Biochemist: Start with W88, a tryptophan on a target loop with arginines close by at R84, R89 and R90. It belongs to TauB, the ATP-binding protein of a bacterial taurine importer. What are the two chains?

Structural biologist: The first is the target, the second the 94-residue minibinder that serves as the first current lead.
Target, TauB: MAPILNIDHLSYHYGNNSTPVFADLDLRVEKDEFIAVVGGSGVGKSTLLRCVAGLAKASHGTISLNVEENDTRRSRGIVFQDGRLMPWRRLRSNVAYGLKGLNLTAEEKQARVNDVLKLARLEELADRWPHQLSGGQVQRGGIARALAVKPHLLLMDEPFSAVDAITRQHLQDQLLAIWEKTRKAVMFITHDIEEAVYLADRVVVLSGSPANIVLDQRIELARPRRRGSDALQKLAQDIANTL
Starting binder: MEWLKEIAKKAGLSEEQEKLLFSFAENVANKTLEDFPISKEEVDKALEKMFAEFDEEDFKDLFKVLNDPEDKKDFLSSFTKYFIPYVEELLKNQ
Every structure and every ranking we discuss is computed; none of it has been measured in a laboratory. In the starting model, binder residues F54, D58, L62, F75, F79 and Y82 all touch W88. D58 also forms a salt bridge with R89, while D71, D74 and S78 lie against H131 on a neighboring helix.

Biochemist: Take Y82E first. Y82 is on binder helix 5, and its ring lies against target residues R84, L85, M86, P87 and W88. What happens with glutamate there?

Structural biologist: The variant ranks far worse, so the current lead stays. E82 keeps only P87. Nearby, D58 loses its hydrogen bond to W88 and D55 its salt bridge with R89, although M50 now reaches W88. The likely reason is size: glutamate has no ring to cover that stretch of loop.

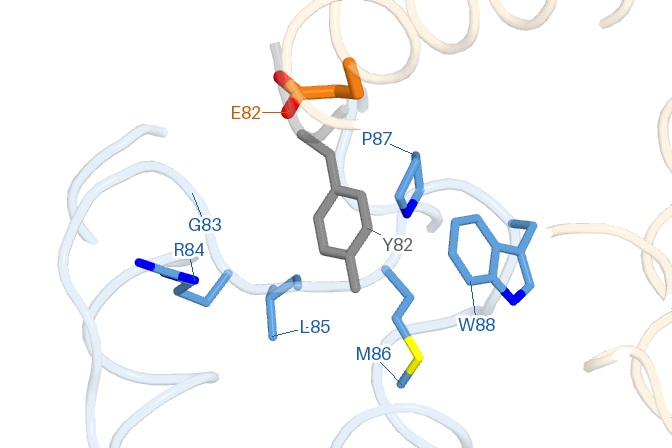
Close-up of Y82E with target residues G83, R84, L85, M86, P87 and W88; the old side chain is gray, the new one orange and the target blue. Throughout, dashed lines are the polar contacts of just the one model drawn; only those that persist from model to model count as bonds in the text.

Biochemist: Next, D58L/V65M, both on helix 4. D58 hydrogen-bonds to W88, packs against it and forms a salt bridge with R89. V65 sits against W129 of the target.

Structural biologist: The pair is strongly disfavored by the calculation, and the lead is unchanged. L58 still touches W88 and R89, and M65 touches W129 and also H131, so contact area is not obviously lacking. What leucine cannot supply is the charge and hydrogen bonding of D58, which probably matters beside an arginine. Because the mutations come together, V65M may share the blame.

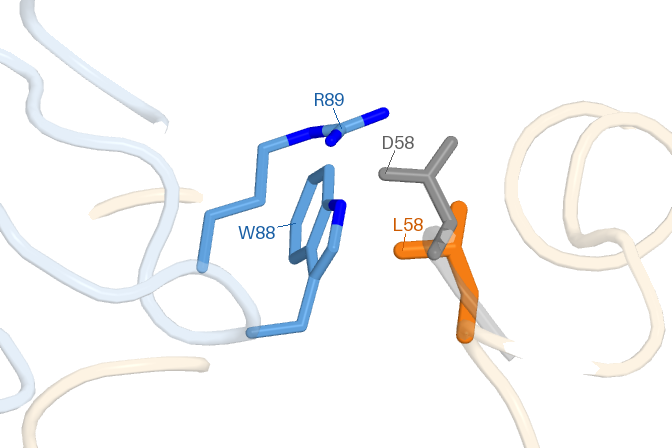
Close-up of D58L with target residues W88 and R89.

Biochemist: Then F54Q/F75Y. F54, in a binder loop, packs on W88. F75, on helix 5, fits against P87, W88 and H131.

Structural biologist: It ranks far worse, and the lead holds. The model no longer places the binder reliably, so there are no new contacts to interpret. One mutation removes an aromatic ring and the other adds a hydroxyl to a greasy contact. Either could hurt, and this variant can't separate them.

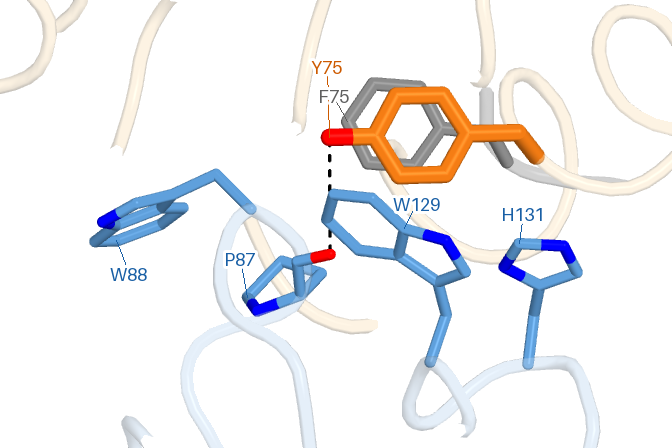
Close-up of F75Y with target residues P87, W88, W129 and H131.

Biochemist: What about D71T/D74P? Both aspartates are on helix 5 and lie against H131, and D71 also hydrogen-bonds to it.

Structural biologist: This one is predicted to be deleterious, though less severely than the variants so far. The current lead remains. T71 and P74 both still touch H131, but the hydrogen bond is gone. Losing that bond and two negative charges beside a histidine is a plausible cause, with the share of each mutation unknown.

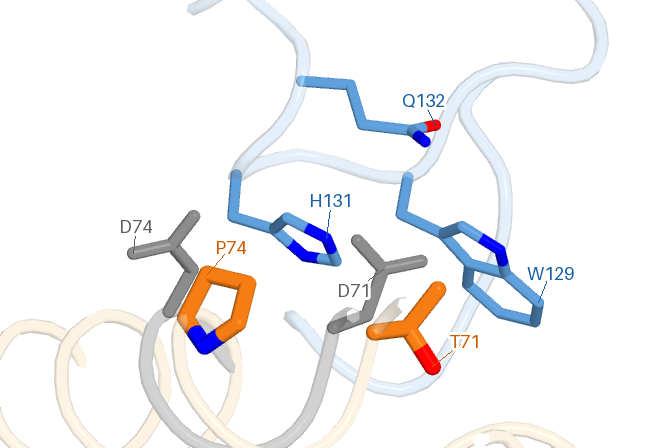
Close-up of D71T/D74P with target residues W129, H131 and Q132.

Biochemist: Now a single mutation, D61N on helix 4. D61 makes only marginal contact with W88, R89, S93 and W129.

Structural biologist: It ranks better and becomes the current lead. N61 settles against W129, M50 reaches W88, and E89 forms a salt bridge with R50 of the target. There are losses too: D55 gives up its salt bridges with R89 and K100, and L62 leaves W88. Perhaps an uncharged amide sits more easily against the tryptophan than a carboxylate does, but the mixed contacts don't prove it.

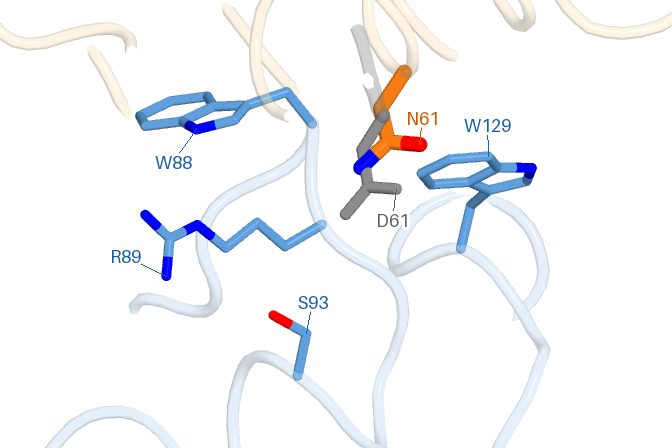
Close-up of D61N with target residues W88, R89, S93 and W129.

Biochemist: With N61 in place, consider F75H/K81H. F75 still packs on P87, W88 and H131. K81, also on helix 5, has no lasting contact with the target.

Structural biologist: The calculation disfavors it heavily, so the D61N design stays in front. Once more the binder has no reliable placement, and no contacts can be read. Histidine is smaller and more polar than phenylalanine, which may suit this greasy spot poorly, but K81H is not ruled out as a contributor.

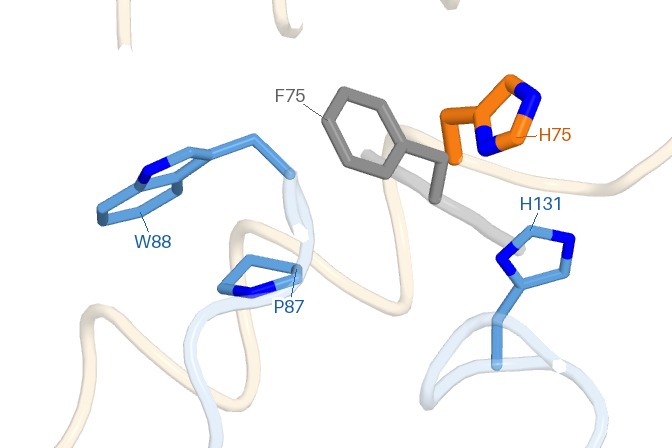
Close-up of F75H with target residues P87, W88 and H131.

Biochemist: And D71L/Y82S? In this lead D71 hydrogen-bonds to both H131 and Q132, and Y82 still spans R84 to W88.

Structural biologist: It ranks far worse, and the lead is kept. L71 touches H131 without hydrogen bonds. S82 hydrogen-bonds to the backbone of L85 but covers only P87 and W88. The whole binder shifts, and V65 and D74 lose W129 and H131 respectively. Serine is probably too small to replace the tyrosine, but the leucine changes a key polar contact at the same time.

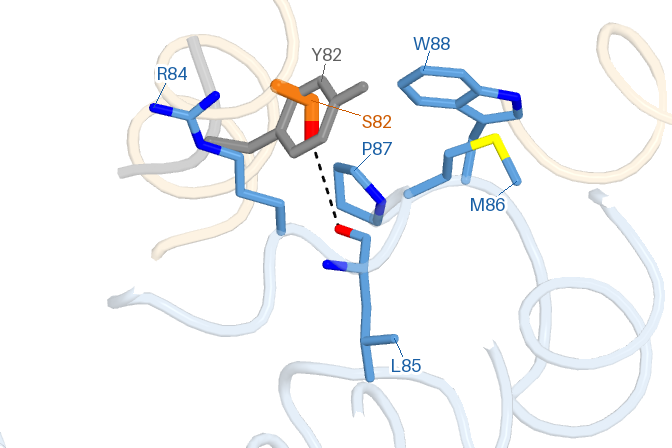
Close-up of Y82S with target residues R84, L85, M86, P87 and W88.

Biochemist: Then test position 71 by itself: D71K, replacing the residue that hydrogen-bonds to H131 and Q132.

Structural biologist: On its own, this mutation is predicted to be strongly deleterious. The lead does not change. K71 merely grazes H131 and Q132. V65 comes off W129, and D74 and F75 come off H131, while D55 regains a salt bridge with R89. Lysine reverses the charge and loses the hydrogen bonds, which likely unsettles this end of the interface.

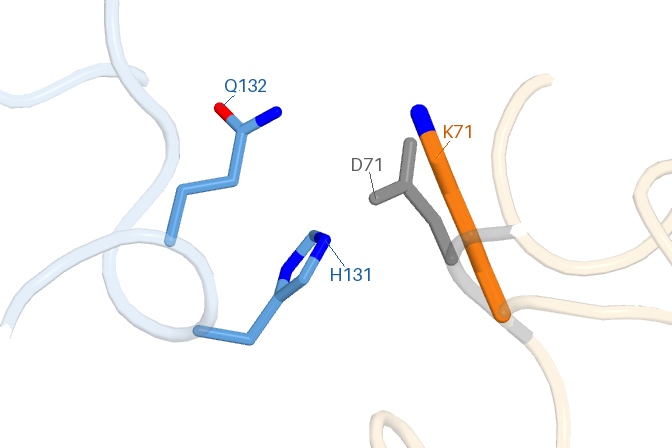
Close-up of D71K with target residues H131 and Q132.

Biochemist: Next is M50L/P85A. M50, on helix 3, packs on W88. P85, on helix 5, only brushes R84.

Structural biologist: The pair ranks better and is carried forward, so the lead now holds D61N, M50L and P85A. L50 has less contact with W88 than methionine had, but A85 now packs on R84, and N93 gains a hydrogen bond to R50. Alanine suits a helix better than proline does, which may help, yet the two mutations are never separated here.

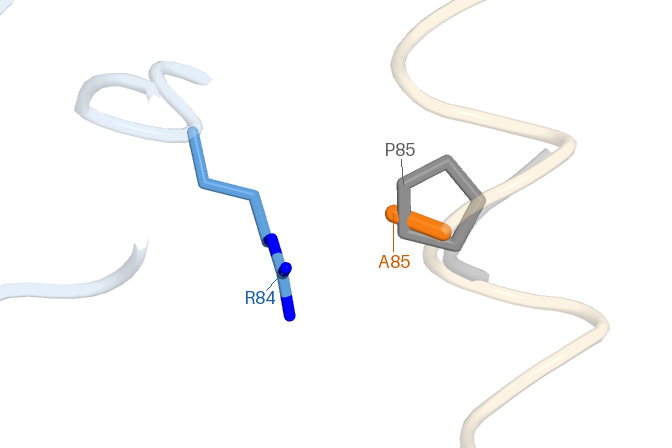
Close-up of P85A with target residue R84.

Biochemist: Does the new background change the answer for D71K? D71 again hydrogen-bonds to H131 and Q132.

Structural biologist: No, it still ranks far worse, and the lead stands. Here K71 finds no stable partner on the target at all. The same neighbors let go: V65 from W129, D74 and F75 from H131. The earlier inference holds, that a positive side chain can't do the aspartate's job.

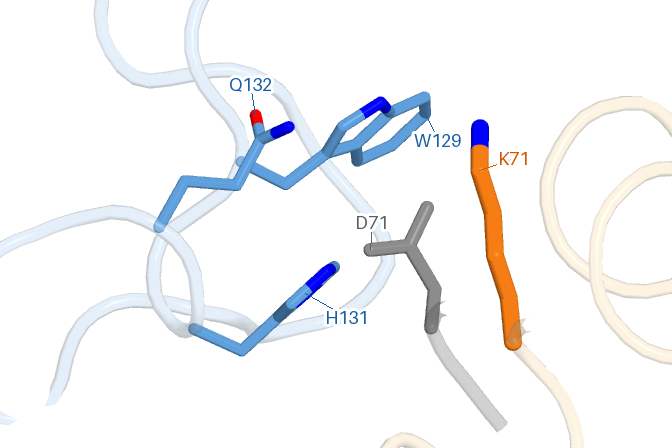
Close-up of D71K, in the newer background, with target residues W129, H131 and Q132.

Biochemist: Toward the end of helix 5, K92E. K92 packs along R50 of the target, two positive residues side by side.

Structural biologist: This is predicted to be neutral, so the lead is not replaced. E92 does form a salt bridge with R50, but E89 loses the one it had. One acidic partner seems simply to take over from another, which would explain the lack of gain.

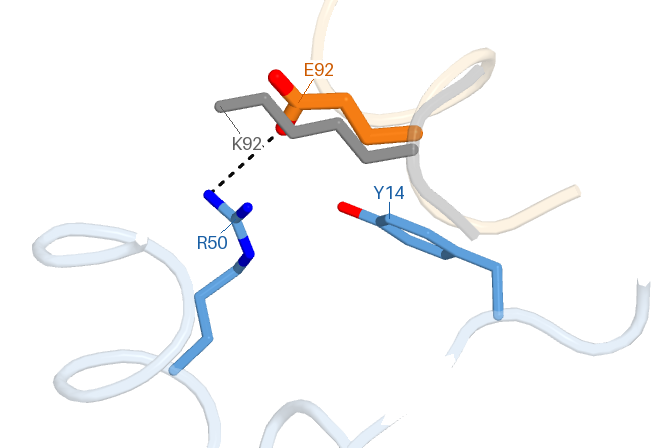
Close-up of K92E with target residues Y14 and R50.

Biochemist: Back to helix 4 for D58E. D58 hydrogen-bonds to W88, packs on it and pairs with R89. Glutamate keeps the charge and is one carbon longer.

Structural biologist: It ranks worse, and the lead is retained. E58 keeps the hydrogen bond, the salt bridge and the packing on W88, and it also packs on R89. However, N61 loses its hydrogen bond to the backbone of W88. The extra length may crowd that arrangement, though the contacts only partly account for the result.

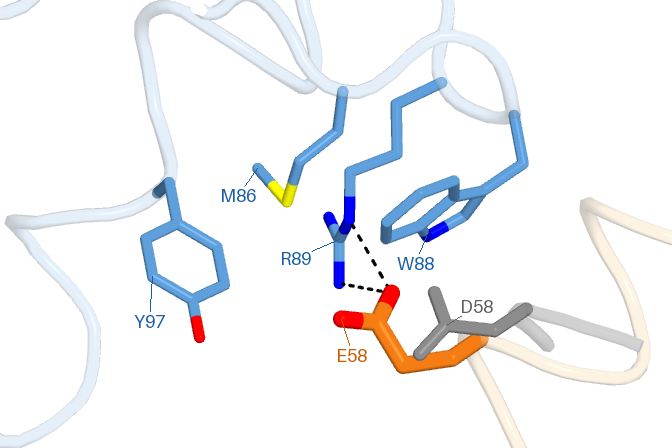
Close-up of D58E with target residues M86, W88, R89 and Y97.

Biochemist: What of N61Q/Y82H? N61 packs on W129 and hydrogen-bonds to the backbone of W88. Y82 covers R84, L85, M86, P87 and W88.

Structural biologist: The variant is disfavored, but not among the most severe cases, and the lead continues. Q61 stays on W129 without the hydrogen bond. H82 hydrogen-bonds to the backbone of L85 but packs only on P87 and W88. D55 and L62 pick up R89 and W88, evidently without making up the difference. Histidine's smaller ring may cover too little, and the glutamine may add to the cost.

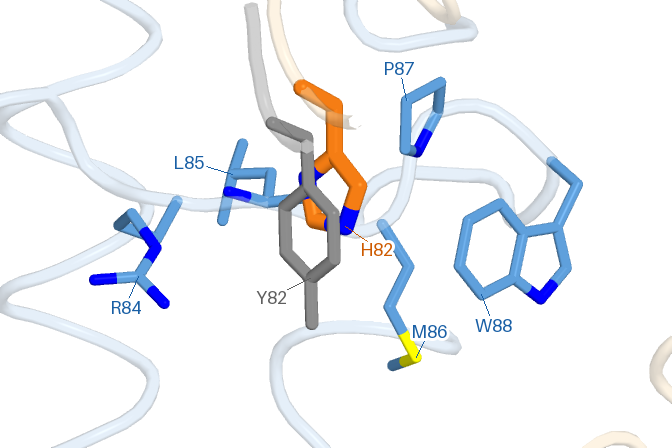
Close-up of Y82H with target residues R84, L85, M86, P87 and W88.

Biochemist: Now F54L/D71K. F54 packs on W88 from its loop, and D71 holds H131 and Q132.

Structural biologist: It ranks far worse, leaving the lead as it is. L54 keeps its contact with W88, while K71 has no stable one, and V65, D74 and F75 lose theirs as they did before. D71K alone gives an equally severe verdict, so it is enough to explain this one. What F54L does by itself remains unknown.

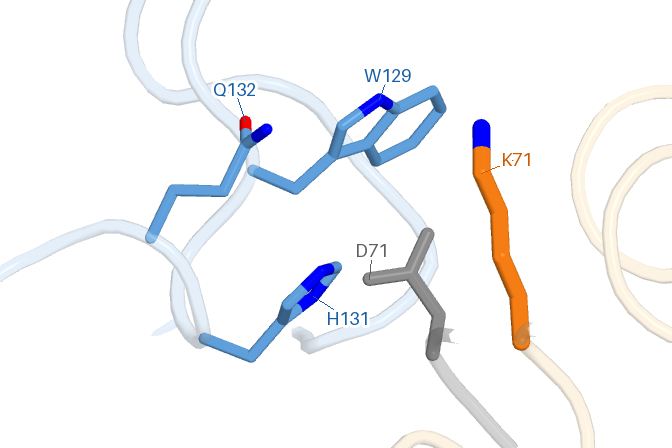
Close-up of D71K, from the variant F54L/D71K, with target residues W129, H131 and Q132.

Biochemist: And Y82I, a greasy side chain without a ring, where tyrosine spans R84 to W88?

Structural biologist: It is predicted to be highly deleterious, and the lead stays put. I82 touches only R84 and P87, and D58 loses its hydrogen bond to W88. Greasiness alone is apparently not enough; the broad reach of the tyrosine seems to matter.

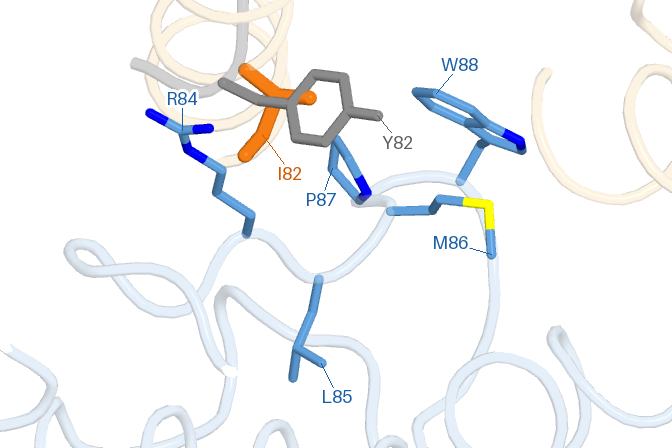
Close-up of Y82I with target residues R84, L85, M86, P87 and W88.

Biochemist: So which design finishes as the overall best?

Structural biologist: The one carrying D61N, M50L and P85A, which ranks better than the starting design and has a confidently modelled interface.
Final binder: MEWLKEIAKKAGLSEEQEKLLFSFAENVANKTLEDFPISKEEVDKALEKLFAEFDEEDFKNLFKVLNDPEDKKDFLSSFTKYFIAYVEELLKNQ

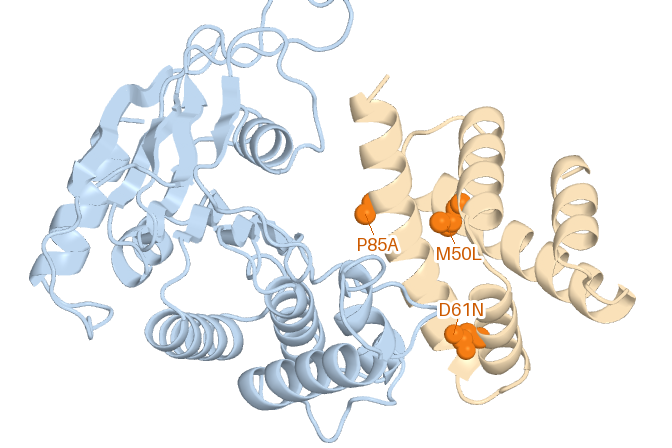
The whole final complex, with the target pale blue, the binder pale orange and the side chains that differ from the start shown as orange spheres.

Biochemist: What, then, does this target want from a binder?

Structural biologist: The predictions favor a broad aromatic surface over the loop from R84 to W88, with acidic residues at its edges. Y82 is the clearest case. Glutamate and isoleucine each fail there alone, and serine and histidine fail in pairs, so keep a large aromatic that reaches the whole stretch. F54 and F75 also look worth keeping as aromatics on W88, but with less certainty, since their replacements were only tried alongside other mutations.

Biochemist: And the polar positions?

Structural biologist: Keep aspartate at 71, facing H131 and Q132. Lysine there is the change to avoid, and threonine and leucine do poorly in combinations. Keep aspartate at 58 for W88 and R89: even glutamate ranks worse, and leucine does badly in a pair. At 61, beside W129, asparagine is preferred to aspartate, while glutamine is unproven. Near R50, an acid at 89 or 92 can form the salt bridge, but moving it from one to the other brings no predicted gain. M50L/P85A is favored only as a pair, so neither mutation can claim the credit.